Biochemist: The target is a Tox-URI2 domain-containing protein from Bacteroidota, possibly just one domain of it, and the binder is a 78-residue minibinder.

Target: MPHNNSNQSTKPNHLYEIIDKESEDTYKYGISCDPVGEDGLSDRMRDQINFLNRLFEWVRFFGRILIFDIPGKKEARRLEKEHIKEYEKLHGRKPKGNIRY

Starting binder: DDDDDDDDDDSSSRRSRREFDFYFEKFKSVKKGYSGGSKEGLKAKLEFIEKLIEEFDDSDDMYNDLKVAYEEALKKLQ

Predicted structure:
């Protein structure tokens, strides 16, 4: 099905980061088309943050949205890759939570 | 990659995170020593992660997070 059957493919995406407060560093970048709640997070962000805070320890990770209302998943992935590449240029490595661009 | 089709974009990752939650809650008594940086706590954390890694495919998004946490705990132990 093309993009014209568009309820899902035209949903706005957001680009977010999850931050590790212990190192004060970006742990990972991500994208989602889940609705953003009143707490400023989407369900995908909450799931990942909750998981990381259990896996590592305590309230160590939090997330924020960097870019709202990105038109479509393809553009959101392009912006995500741009952020990962810029991080790598500045730090000499990808964020620990991003294996690939 | 099926980036042009997002029907099932992250369903396996959500399933894996829910499985983690299930196992984490099941082993709550072990998790009392899970954090805090003691050698006993770090060893418990390593053992728990080792068991979880066996449950997940290395193509799973969560697999990388498990590896990072494992290596961090191992470094603190030594």
């Amino acid at each position: 099905m093309p993009h014209n059957n568009s309820n899902q493919s035209t949903k706005p995406n957001h680009l977010y980061e999850i931050i590790d407060k212990e190192s004060e560093d970006t742990y990972k970048y991500g994208i989602s088309c889940d609705p953003v709640g009143e707490d400023g997070l989407s369900d995908r962000m909450r799931d990942q943050i909750n998981f990381l805070n259990r896996l590592f320890e305590w309230v160590r990770f939090f997330g924020r949205i960097l870019i709202f209302d990105i038109p479509g998943k393809k553009e959101a992935r392009r912006l995500e890759k741009e952020h990962i590449k810029e991080y790598e240029k500045l730090h000499g490595r990808k964020p620990k939570g991003n294996i690939r661009y | 990659d099926d980036d042009d089709d997002d029907d099932d974009d992250d369903s396996s990752s959500r399933r894996s995170r829910r499985e983690f939650d299930f196992y984490f809650e099941k082993f709550k008594s072990v998790k009392k020593g899970y954090s805090g940086g003691s050698k006993e706590g770090l060893k418990a954390k390593l053992e728990f992660i080792e068991k979880l890694i066996e449950e997940f495919d290395d193509s799973d998004d969560m697999y990388n997070d498990l590896k990072v946490a494992y290596e961090e705990a191992l470094k603190k132990l030594q």

What is the site like?

Structural biologist: The target offers a hydrophobic helical patch of F51, L52, L55 and F56, beside Y27 and ringed by charged residues such as K28, R44, R54 and E57. The binder meets it mainly with helices 1 and 3. Every structure and outcome here is a model's prediction, with no binding measurements behind it.

Biochemist: With the start as our reference, what do the binder mutations D9Y, F24W, D65Y and V68I do?

Structural biologist: D9 grazes target K73, F24 rests on target R54, and V68 on target F56. D65 hydrogen-bonds to target Y27 and pairs with K28. The predicted effect is strongly negative. The pose shifts, and although Y9 reaches target I31 and R44, Y65 cannot form the salt bridge. That lost charge may contribute.

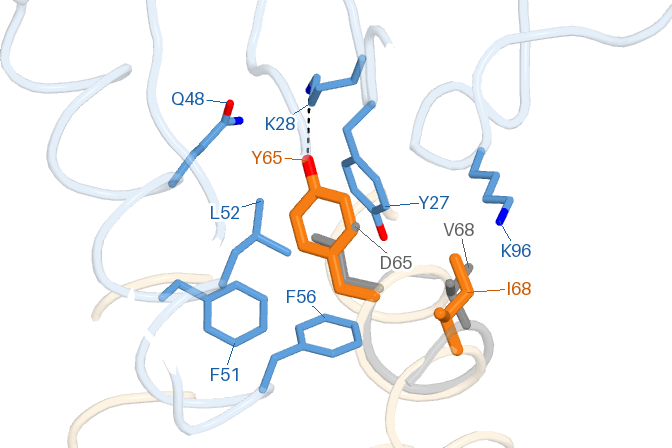
D65Y and V68I near target Y27, K28, F51 and F56, with old side chains gray, new ones orange and target residues blue. Here and below, any dashes link polar atoms that lie close in one sampled model; only those that persist from model to model count as bonds in the text.

Biochemist: What about D3E, D6S, E25L and L66A?

Structural biologist: D3, D6 and E25 have little or no target contact, while L66 lies against target L55. This is a poorer predicted binder. A66 hardly reaches L55, the pose moves, and binder F20 and F24 leave target R54. Alanine may be too small to support that packing.

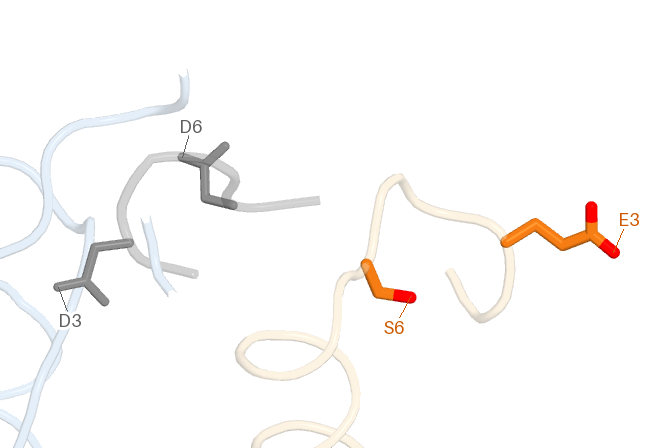
D6S and D3E, with the old binder laid onto the new pose and no target residue close enough to draw.

Biochemist: And D6Y, D65E, L66F and K76A?

Structural biologist: D6 skims target Q8 and K73, D65 and L66 sit on the central patch, and K76 pairs with target E57. The predicted effect is heavily negative, with no reliable pose. Larger side chains at 65 and 66 might crowd the interface.

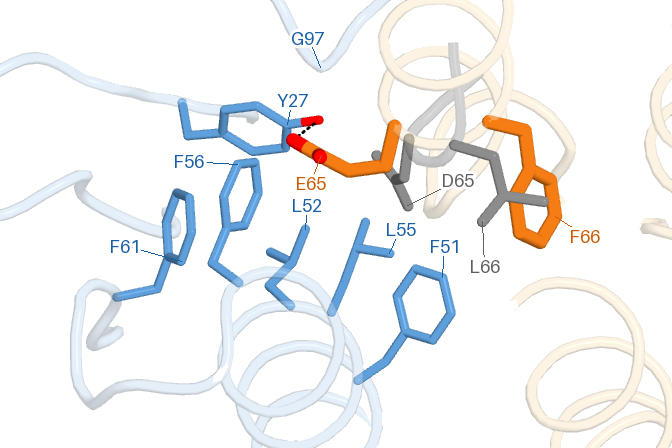
D65E and L66F near target Y27, F51, L52 and L55.

Biochemist: How do D10E and N64A fare?

Structural biologist: D10 forms a salt bridge with target R44. N64, on helix 3, hydrogen-bonds to the target's K96 backbone and touches I99. The variant is a better predicted binder and becomes the reference. A64 nestles against target G97 and I99, suggesting that nonpolar contact suits this spot. E10 lies near the like-charged target D34, but binder D61 takes over R44, and binder K31 and K45 replace K76 as partners of target E57. Either mutation could be responsible.

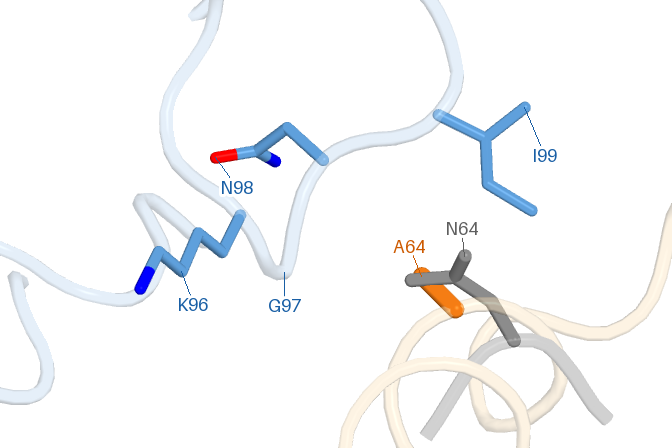
N64A beside target K96, G97, N98 and I99.

Biochemist: Keeping those, what happens with F20E, D21Y, D65R and V68Y?

Structural biologist: F20 covers target F51, R54 and L55, and D21 pairs with R54. D65 holds target Y27 and K28, while V68 touches Y27, F56 and K96. The result is a much poorer predicted binder, in a shifted pose. E20 keeps only F51, Y21 loses the salt bridge, and R65 approaches target R44. Lost packing and charge repulsion probably outweigh Y68's new hydrogen bond to target D20.

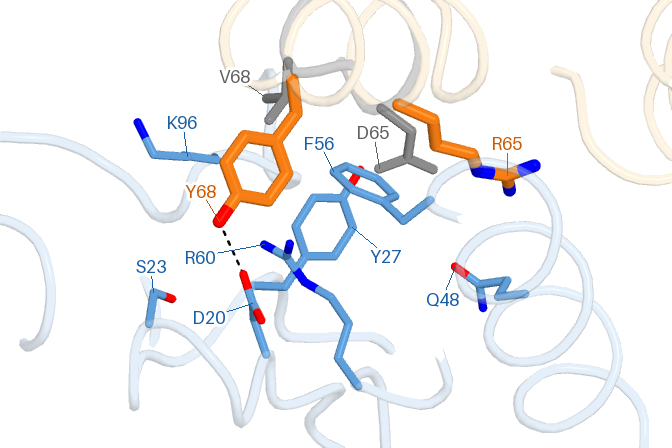
D65R and V68Y near target D20, Y27, F56 and K96.

Biochemist: Suppose the mutations are F24R, K45Q, L52Q and D65Q.

Structural biologist: F24 leans on target R54, K45 engages the target's E57 and L55 backbone, and D65 pairs with target K28. Binder L52 has no steady target contact. The predicted effect is sharply negative, and the model cannot place the binder confidently. Removing salt-bridge partners while putting arginine beside arginine is a plausible cause.

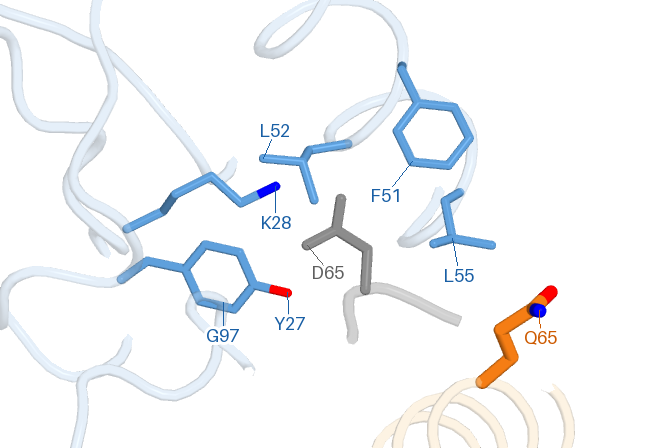
D65Q near target Y27, K28, F51 and L52, with the variant laid onto the reference pose.

Biochemist: What do D7Y and D21N do?

Structural biologist: D7 only brushes target K73, and D21 has its salt bridge to target R54. The predicted effect is neutral, so the reference stays. Y7 finds no steady partner, while N21 hydrogen-bonds to R54. A polar contact there seems sufficient without the charge.

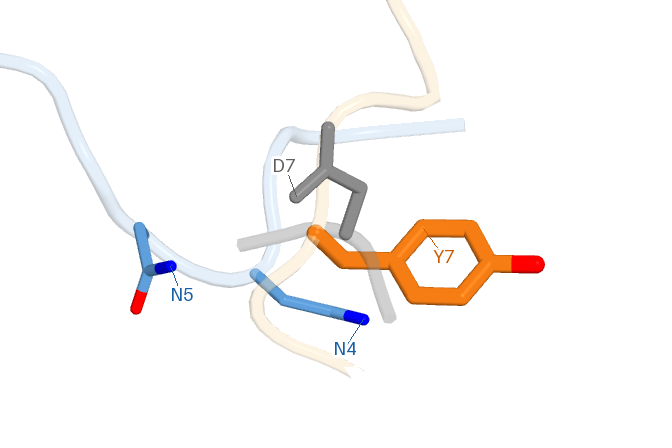
D7Y near target N4 and N5, with the old binder laid onto the new pose.

Biochemist: And S13D with S59W?

Structural biologist: Both serines are peripheral, S13 just reaching target R44 and S59 target R100. The variant is a far poorer predicted binder. Neither new residue makes steady contact, yet the pose shifts, binder D21 and F24 lose target R54, and binder K31 loses target E57. The local contacts don't explain that shift.

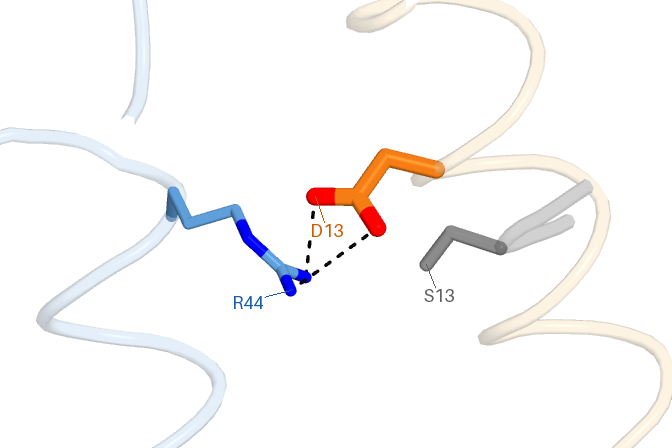
S13D near target R44, with the old binder laid onto the new pose.

Biochemist: What comes of R17Y, F24A, K45M and D60N?

Structural biologist: R17 pairs with target D47 and K45 with target E57. F24 lies on target R54, and D60 grazes target I99. The predicted effect is negative and large. Y17 still touches D47 but without the charge, M45 disengages, and A24 contacts target F51 instead of R54. The lost salt bridges and missing ring may all matter.

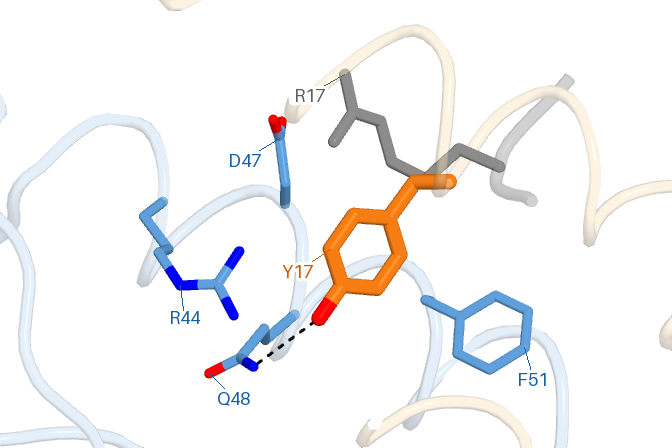
R17Y near target R44, D47, Q48 and F51.

Biochemist: How about F24W with A69Q?

Structural biologist: F24 contacts target R54, and A69 sits against target L55 and F56. This is a much poorer predicted binder, lacking a dependable pose. Glutamine may be too long and polar for alanine's place, though F24W was also in an earlier setback and could share the blame.

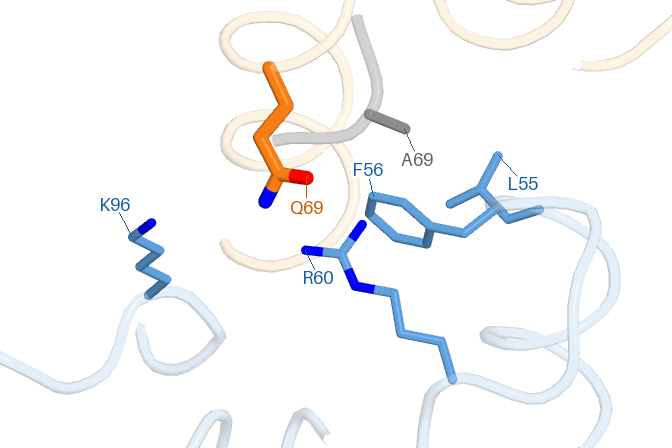
A69Q near target L55, F56, R60 and K96, with the variant laid onto the reference pose.

Biochemist: And D60N with V68T?

Structural biologist: D60 scarcely meets target I99, while V68 packs against target Y27, F56 and K96. Predicted binding is essentially unchanged, and the reference stands. N60 has no steady contact, and T68 retains only F56. Threonine's valine-like shape may be enough.

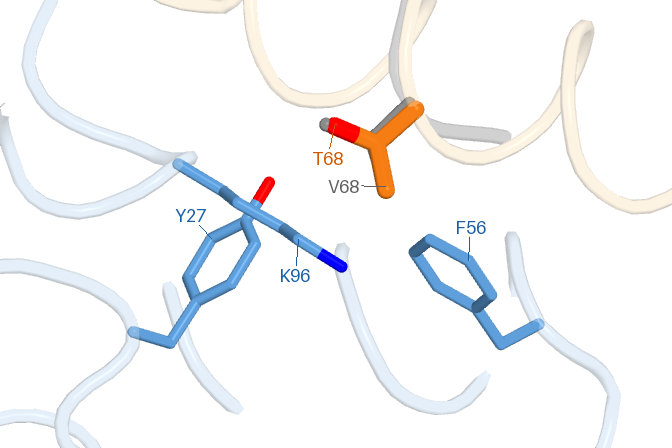
V68T near target Y27, F56 and K96.

Biochemist: What about E10Q, F27L, D61I and L66H?

Structural biologist: E10 lies near target D34, and F27 brushes target E57. D61 engages target R44 and K28, and L66 touches target L55. The predicted effect is strongly negative, leaving the pose uncertain. Isoleucine cannot pair with arginine, and histidine may suit the hydrophobic patch poorly.

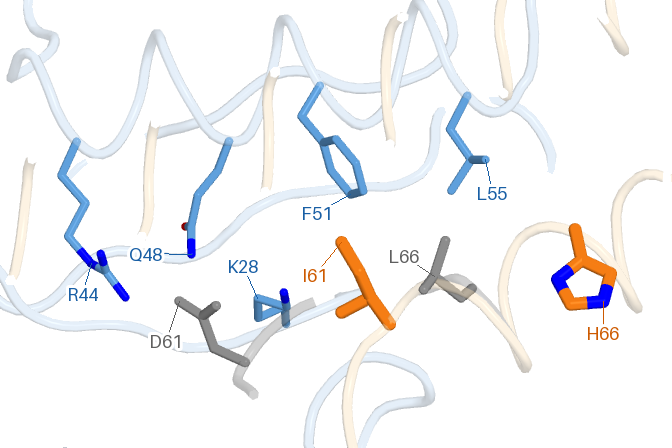
D61I and L66H near target K28, R44, F51 and L55, with the variant laid onto the reference pose.

Biochemist: How do D21P and Y63F turn out?

Structural biologist: D21 pairs with target R54, and Y63 rests on target I99. Together they give a far poorer predicted binder with no credible pose. Proline could disrupt helix 1, but the lost tyrosine hydroxyl may also count.

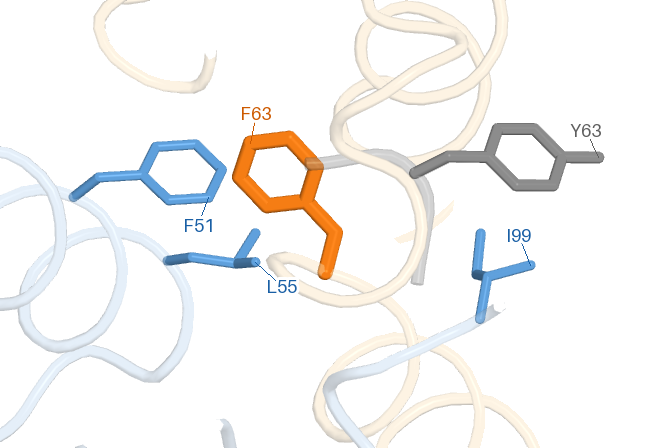
Y63F near target F51, L55 and I99, with the variant laid onto the reference pose.

Biochemist: And R17K, Y63F, D65E and L66I?

Structural biologist: Their original partners on the target are D47 for R17, I99 for Y63, Y27 and K28 for D65, and L55 for L66. Conservative as these mutations look, the predicted effect is severely negative, without a trustworthy pose. D65E recurs from an earlier setback, hinting that length matters as well as charge, but Y63F recurs too.

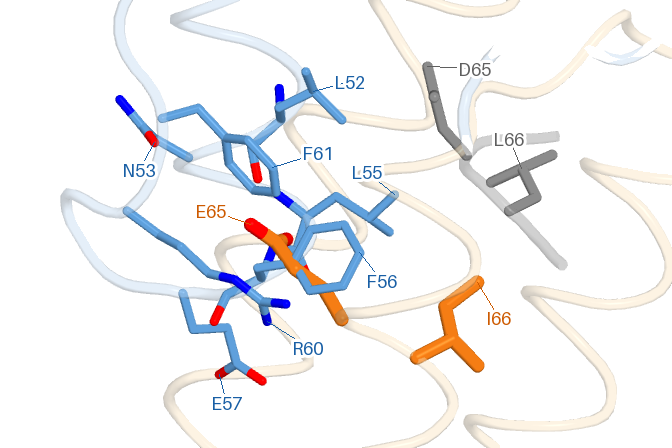
D65E and L66I near target L52, L55 and F56, with the variant laid onto the reference pose.

Biochemist: What happens with F20M and F24H?

Structural biologist: F20 spans target F51, R54 and L55, with F24 also on R54. The predicted effect is negative. H24 adds target N50 and F51 in a shifted pose, but M20 keeps only F51, and binder D21 loses its salt bridge. The phenylalanines probably help hold helix 1 in register.

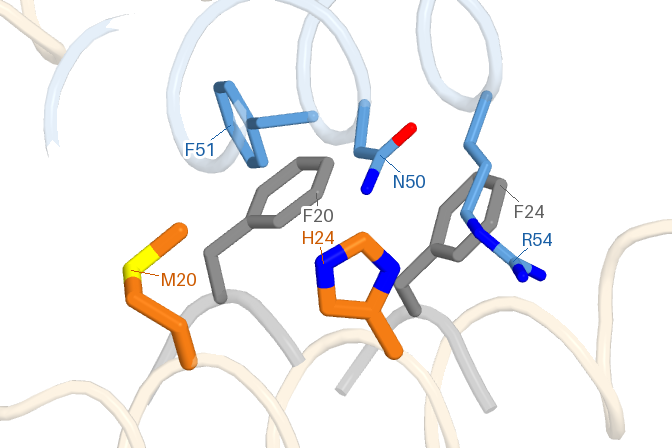
F24H and F20M near target N50, F51 and R54, with the old binder laid onto the new pose.

Biochemist: And D7L, F27W, A64V and L66V?

Structural biologist: D7 and F27 lightly touch target K73 and E57, respectively. A64 sits on target G97 and I99, and L66 on target L55. This is a better predicted binder and the new reference. W27 packs against E57 and hydrogen-bonds to it, as phenylalanine cannot, while V64 contacts G97 and reaches target Y101. L7 and V66 make only glancing contact, and binder V68 and E72 leave target F56. The gains at 27 and 64 are the likeliest explanation, though neither is isolated.

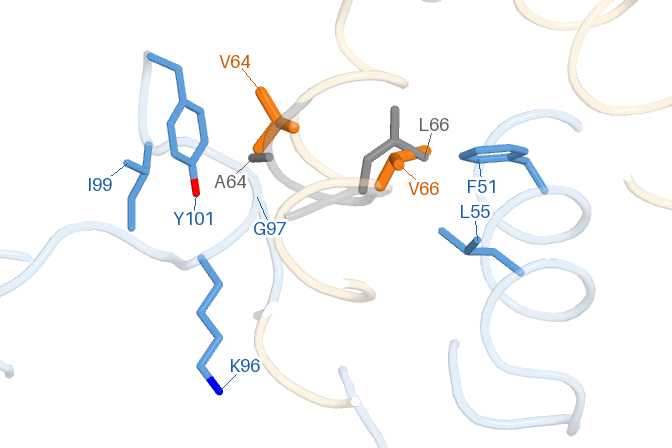
A64V and L66V near target F51, L55, G97 and Y101.

Biochemist: Which design is best overall?

Structural biologist: That one, carrying D7L, D10E, F27W, N64V and L66V relative to the start. It is a far better predicted binder, with a confidently modelled interface.

Final binder: DDDDDDLDDESSSRRSRREFDFYFEKWKSVKKGYSGGSKEGLKAKLEFIEKLIEEFDDSDDMYVDVKVAYEEALKKLQ

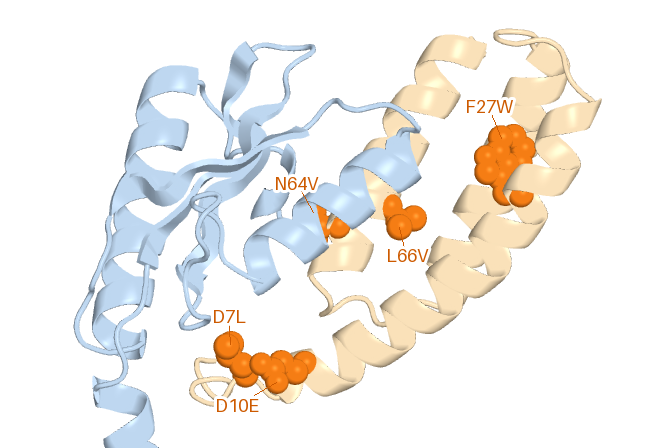
The final complex, with the target pale blue, the binder pale orange and side chains that differ from the start as orange spheres.

Biochemist: So what does this target want from a binder?

Structural biologist: The predictions favor a hydrophobic centre, with binder F20 and F24 over the target's F51, R54 and L55, M62 on target F51, and a small A69 against target L55 and F56. They favor a short acid at 65 for target Y27, and a compact nonpolar residue at 64 by target G97. At 68, valine or threonine appears acceptable.

Around the rim, they favor complementary partners: binder W27, K31 and K45 for target E57, binder D61 for target R44, and aspartate or asparagine at 21 for target R54.

Since the mutations came in groups, the warnings are tentative. Avoid replacing F20, F24, Y63 or D65, putting rings at 66 or a long polar side chain at 69, inserting proline into helix 1, or stripping the charges from R17, K45 and D61.